Designing a minibinder against a DUF4286 protein

The target was a DUF4286 domain-containing protein from Flavobacteriales, possibly just one domain of it. Its binding site combined a mostly hydrophobic set of strands with a neighboring helical surface and loops. All structures and binding effects here were computed, and none was measured.

Target sequence: MIIYNTTFFVDAAVEEEWLEWFQNEQITNYLEKKHFSEGRFAKVTSHEQDGTVSYAMQLFCENQEKLMQFRKDILPYLQTESLKKFGTKVLSFETEMLHIKDFGSN

Starting binder, 70 residues: GKEEEAEIEISRVEGYTKVEITVGGNRVTIFYDDKKDLKRFKKIVERMKENLSPATFKQIIEALEELINQ

The binder's third strand paired with the target's backbone at E94, while its first helix covered target F9 and L91. Other hydrophobic binder residues gathered around target F93 and L83. Each mutant was built on the best design so far and compared with it, and its substitutions were dropped unless noted.

1. L52I, in a binder loop, was predicted to strengthen binding and was kept. Both side chains lay against target F93, so isoleucine's different branching may simply have fitted better. Binder T29 also exchanged a hydrogen bond to target E94 for backbone pairing with S92.

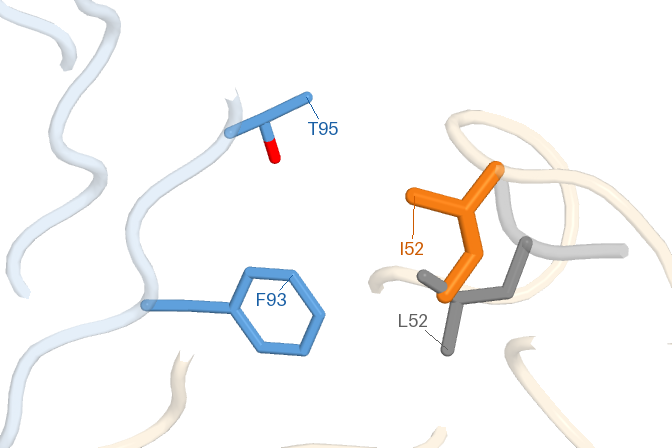
L52I beside target F93 and T95, with the old side chain gray, the new one orange and target residues blue. Dashes in these pictures mark polar contacts in a single prediction; a bond that most other predictions lack is treated as absent in the text.

2. With T29H in the third strand and M48W in the first helix, predicted affinity decreased. Histidine hydrogen-bonded to target Q79 and E94 but gave up the S92 pairing. Tryptophan kept target T7 and F9 and reached V44 and H47 while leaving F93. Either loss could have outweighed the additions.

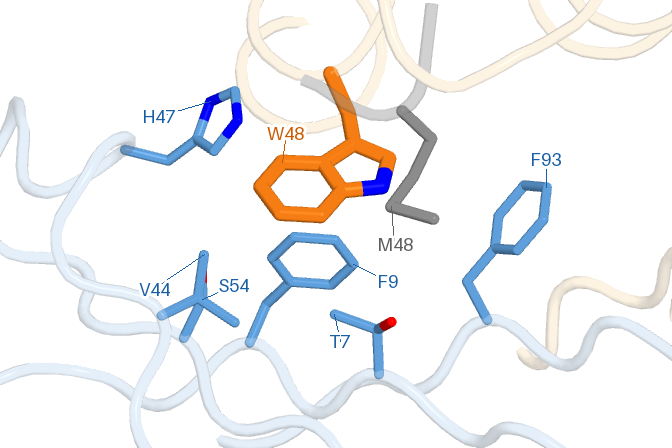
M48W with target T7, F9, V44, H47 and F93.

3. R27Q, in the third strand, lowered predicted affinity. Glutamine removed a like charge near target R71 and preserved the backbone bond to E94, but no longer rested against that residue. Arginine's length and positive charge beside the glutamate may have been worth the repulsion.

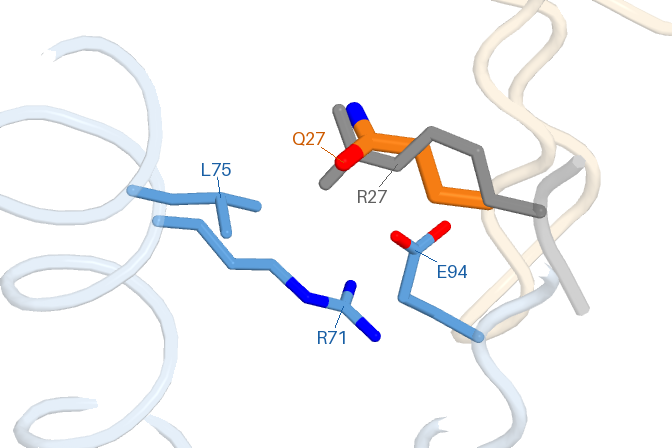
R27Q near target R71 and E94.

4. Predicted affinity was essentially unchanged by R47T in the first helix. Arginine had contacted target F9 and hydrogen-bonded to the backbone of H47, Q49 and T52, whereas threonine only grazed F9 and H47. Those bonds may have done little more than replace bonds to water.

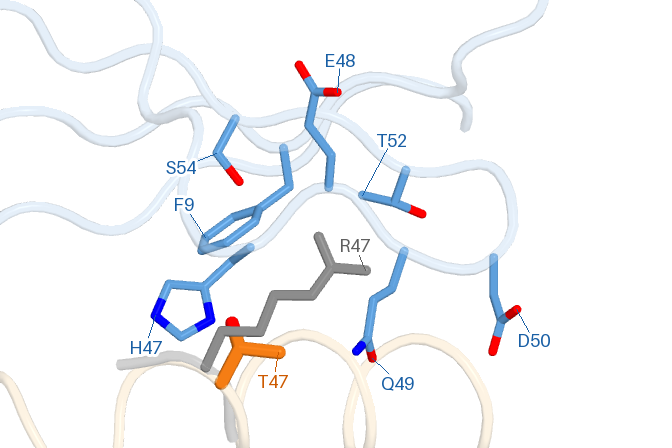
R47T among target F9, H47, Q49 and T52.

5. K18W in the second strand, together with R27Y, was predicted to weaken binding greatly. Tryptophan lost lysine's hydrogen bond to target Q79 and made little contact in return. Tyrosine lay against target R71, E94 and E96. Removing two positive charges may have hurt, though their effects were not separated.

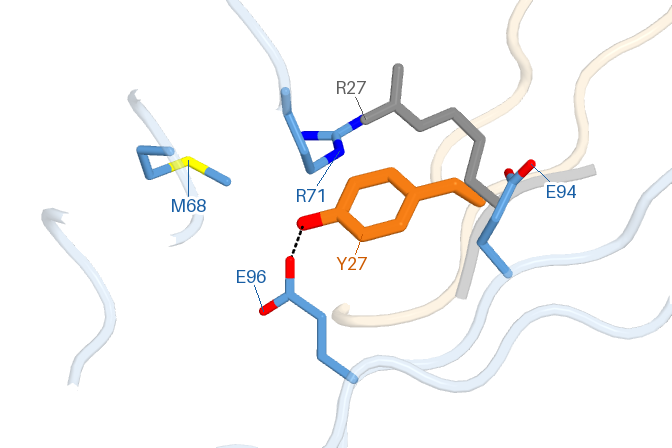
R27Y with target R71, E94 and E96.

6. Combining R40K in the first helix with the reversion I52L gave lower predicted affinity. Arginine had skimmed target T88, and lysine instead hydrogen-bonded to T52. Leucine still met target F93, but the S92 pairing disappeared. Undoing the first mutant's gain could account for the decrease.

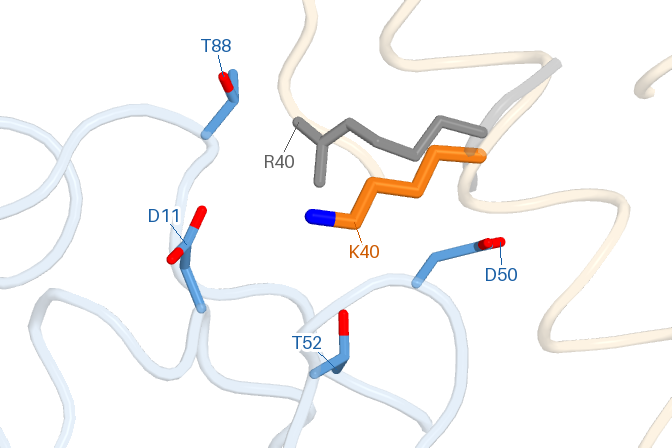
R40K near target T52 and T88.

7. The loop substitution E14A was predicted to weaken binding. Glutamate had leaned against target L83 and K84, while alanine only brushed L83. A longer side chain probably covered this helix better, and its negative charge may have complemented the lysine.

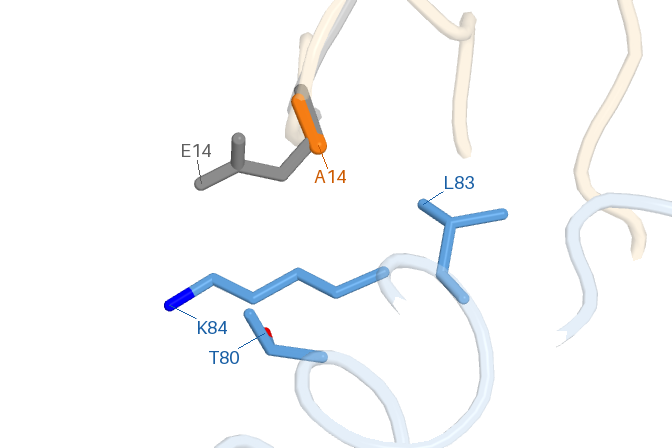
E14A beside target T80, L83 and K84.

8. For T29A with M48G, predicted affinity fell sharply. Alanine lost the pairing with target S92, and glycine left methionine's contacts with T7, F9 and F93 unreplaced. Uncovering that hydrophobic patch was a likely cost. Glycine also tends to destabilize helices, and alanine suits strands less well than threonine.

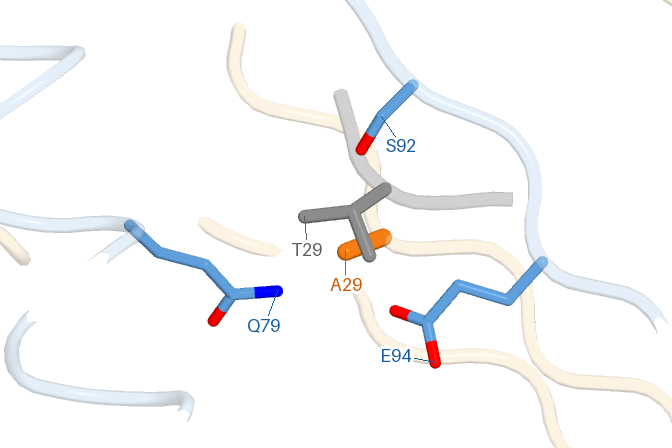
T29A near target Q79, S92 and E94.

9. R27A and Y32K, both in the third strand, produced a large decrease in predicted affinity. Alanine retained only the backbone bond to target E94, much as glutamine had. Position 32 had little contact with target T88 before or after, so any cost there may have arisen within the binder.

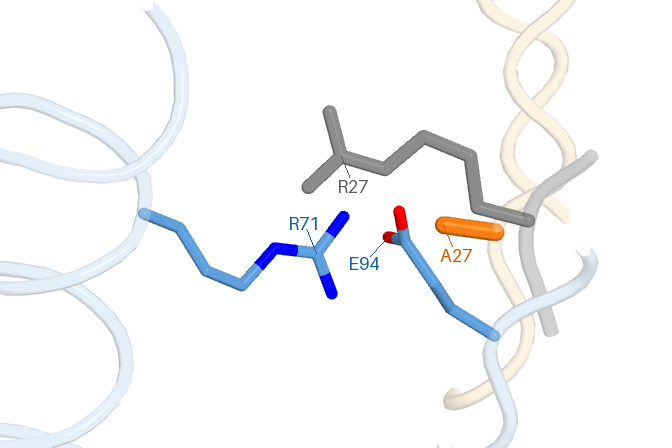
R27A facing target R71 and E94.

10. Predicted affinity was lower with F31Y in the third strand plus R47E. Tyrosine kept phenylalanine's contact with target L83 and added a hydrogen bond to Q79. Glutamate shed arginine's bonds to the target backbone. Since threonine had been tolerated at 47, the new negative charge or a partly buried tyrosine hydroxyl seemed likelier causes.

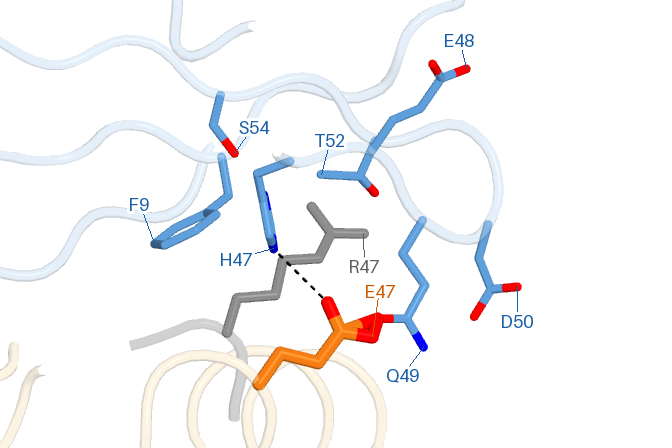
R47E with target H47, Q49, D50 and T52.

11. R27N, paired with V45F in the first helix, decreased predicted affinity. Asparagine kept the backbone bond to target E94 without arginine's side-chain contact. Phenylalanine met target F93 as valine had, so its extra bulk brought no evident compensation.

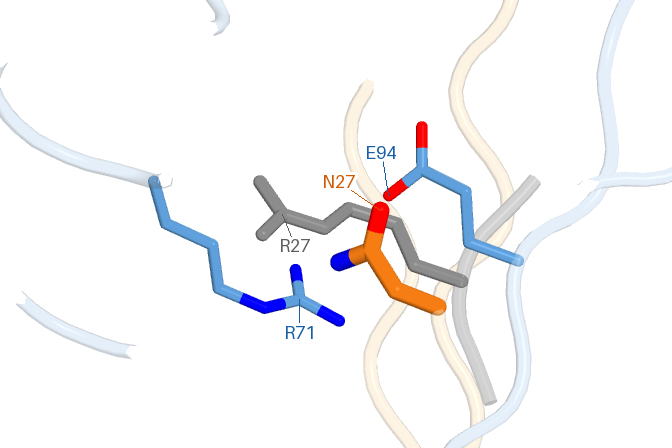
R27N beside target R71 and E94.

12. The T29V and R47T mutant was predicted to bind more weakly. Valine maintained the pairing with target S92, and the new threonine touched Q49. R47T alone had been neutral, which suggested that the hydroxyl of binder T29 mattered, although the contacts did not show why.

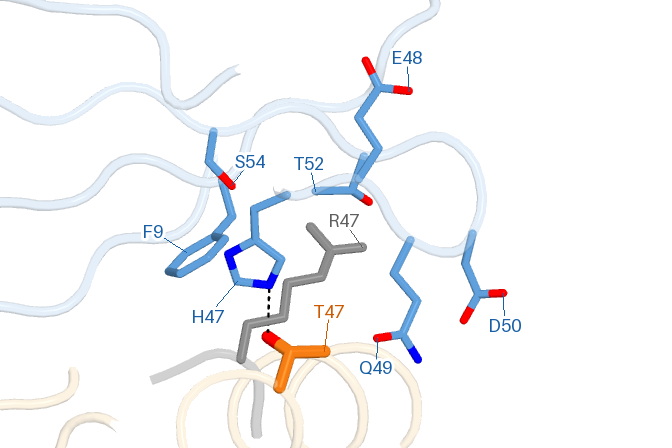
R47T near target H47, Q49 and T52.

13. D37N and R47Q, both in the first helix, reduced predicted affinity. Asparagine made firmer contact with target T88 than aspartate had, while glutamine kept only a faint touch on Q49. The S92 pairing and binder E14's contact with target L83 also went, leaving no single clear cause.

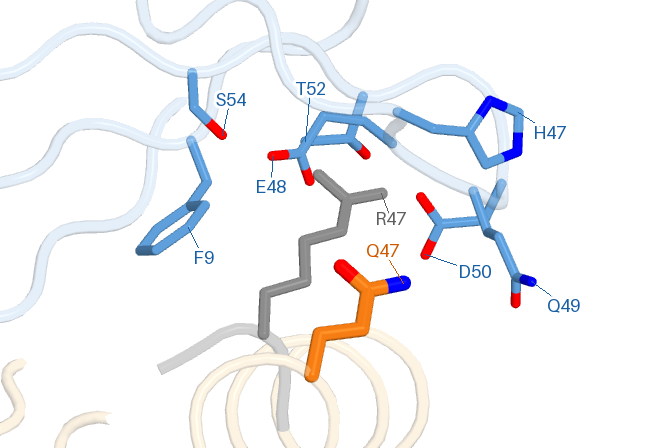
R47Q alongside target H47, Q49 and T52.

14. Y16F in the second strand, combined with R27Y, was predicted to weaken binding. Phenylalanine preserved the contacts with target L83 and T88. Tyrosine 27 lay against target R71 and E94 and hydrogen-bonded to E96, hinting that contact alone could not replace arginine's charge.

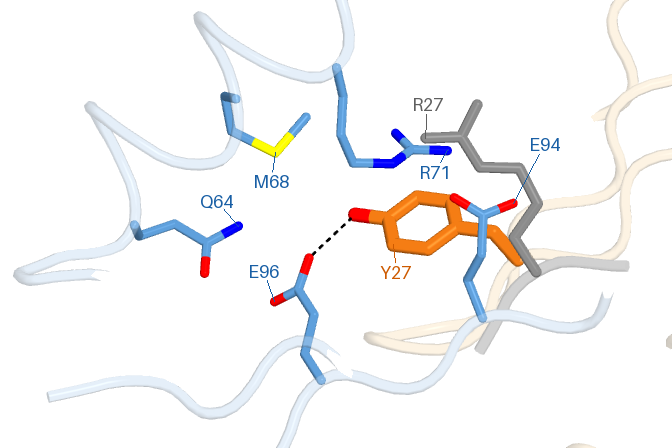
R27Y among target R71, E94 and E96.

15. F41R and I44L in the first helix left predicted affinity about the same. Arginine retained the contact with target L91 and added hydrogen bonds to T88, while leaucine kept F9 and swapped L91 for T52. Binder G25 and N26 lost their bonds to target E96 and T95, so gains and losses may have canceled.

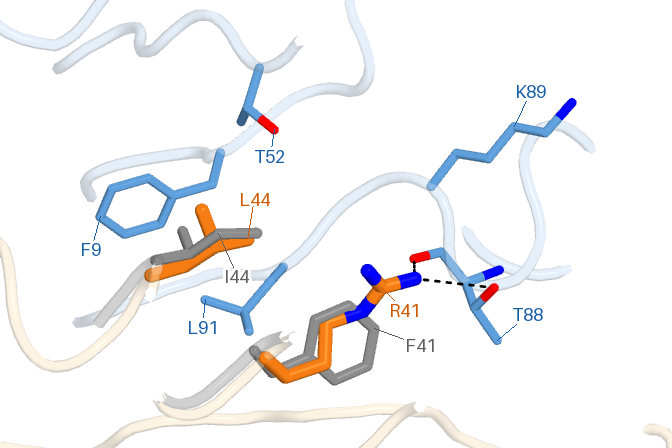
F41R and I44L with target F9, T52, T88 and L91.

16. With V28L and I30G in the third strand, predicted affinity increased, and both were carried forward. Valine had reached only target F93, but leucine spanned L91 and F93. Isoleucine 30 had no stable target contact, and glycine just grazed L91. Its small size may have made room for the leucine, though neither was tested alone.

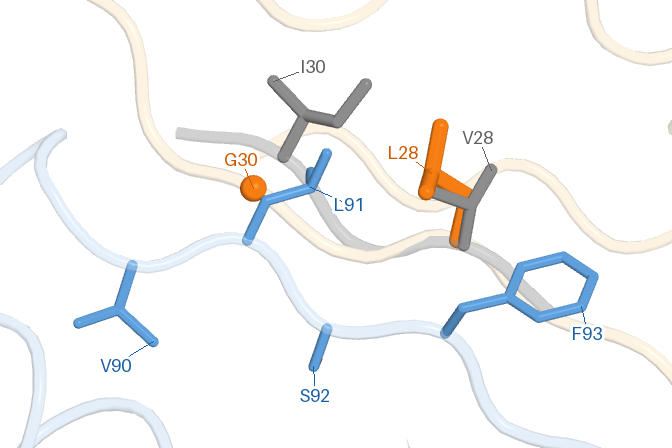
V28L and I30G against target L91, S92 and F93.

17. Y16H plus the loop substitution G25K was predicted to strengthen binding, and both joined the best design so far. Histidine kept target L83 but gave up G87 and T88. Lysine replaced glycine's backbone bond to target E96 with side-chain contact and a salt bridge. That charge pairing was a plausible source of the gain, but histidine may have contributed.

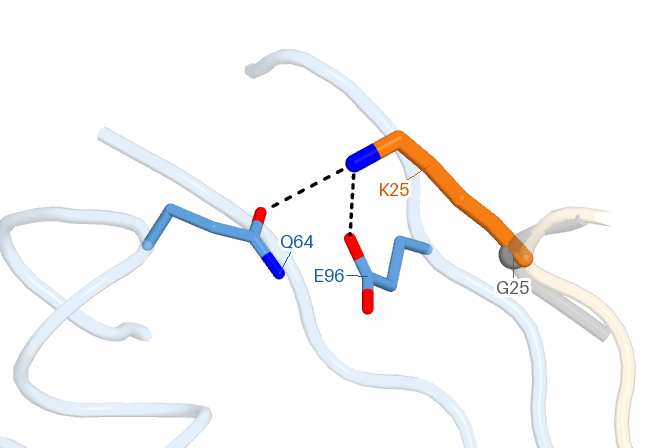
G25K near target Q64 and E96.

18. After D37Q and I44F in the first helix, predicted affinity was far lower. Glutamine added a hydrogen bond to target T88, and phenylalanine added T52 to the existing F9 and L91 contacts. Binder R40 traded its bond to the target's T88 backbone for a salt bridge with D11. The ring may have crowded the interface, but the contacts did not explain so large a drop.

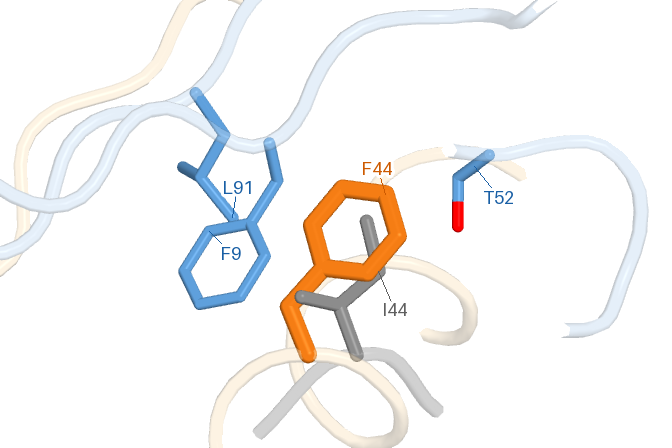
I44F among target F9, T52 and L91.

The best design overall was mutant 17, carrying Y16H, G25K, V28L, I30G and L52I. Its interface was modeled with confidence, and its predicted affinity was far higher than the starting binder's.

Final binder: GKEEEAEIEISRVEGHTKVEITVGKNRLTGFYDDKKDLKRFKKIVERMKENISPATFKQIIEALEELINQ

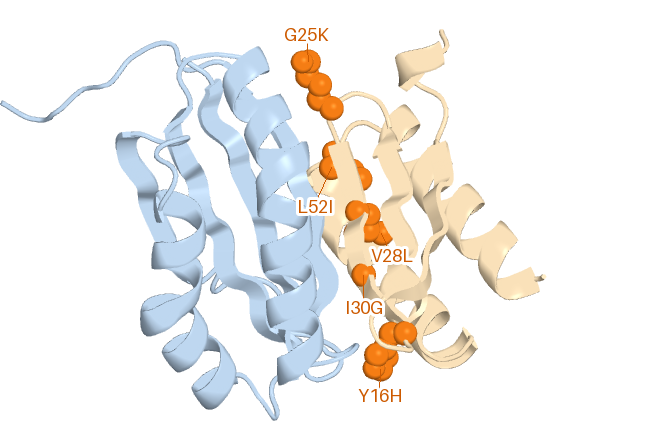
The final complex, with the target pale blue, the binder pale orange and side chains that differ from the start shown as orange spheres.

The predictions favored a binder strand paired with target S92 and E94, next to hydrophobic cover for F9, L91 and F93. Binder L28, I44, M48, I52 and I60 supplied aliphatic side chains there, helped by F41, with glycine at 30 accompanying L28. Binder V13, E14, H16 and F31 covered target L83. Around the edges, the preferred design had a long acidic side chain at 14, lysine at 18 for target Q79, threonine at 29, and positive K25 and R27 beside target E96 and E94.

The predictions argued against replacing binder R27, despite nearby target R71, and against trimming E14. Larger aromatics at 44, 45 or 48 and glycine at 48 also fared poorly, though only in combination with other substitutions. Binder positions 41 and 47 allowed some freedom, and extra hydrogen bonds alone were no reliable guide to higher predicted affinity.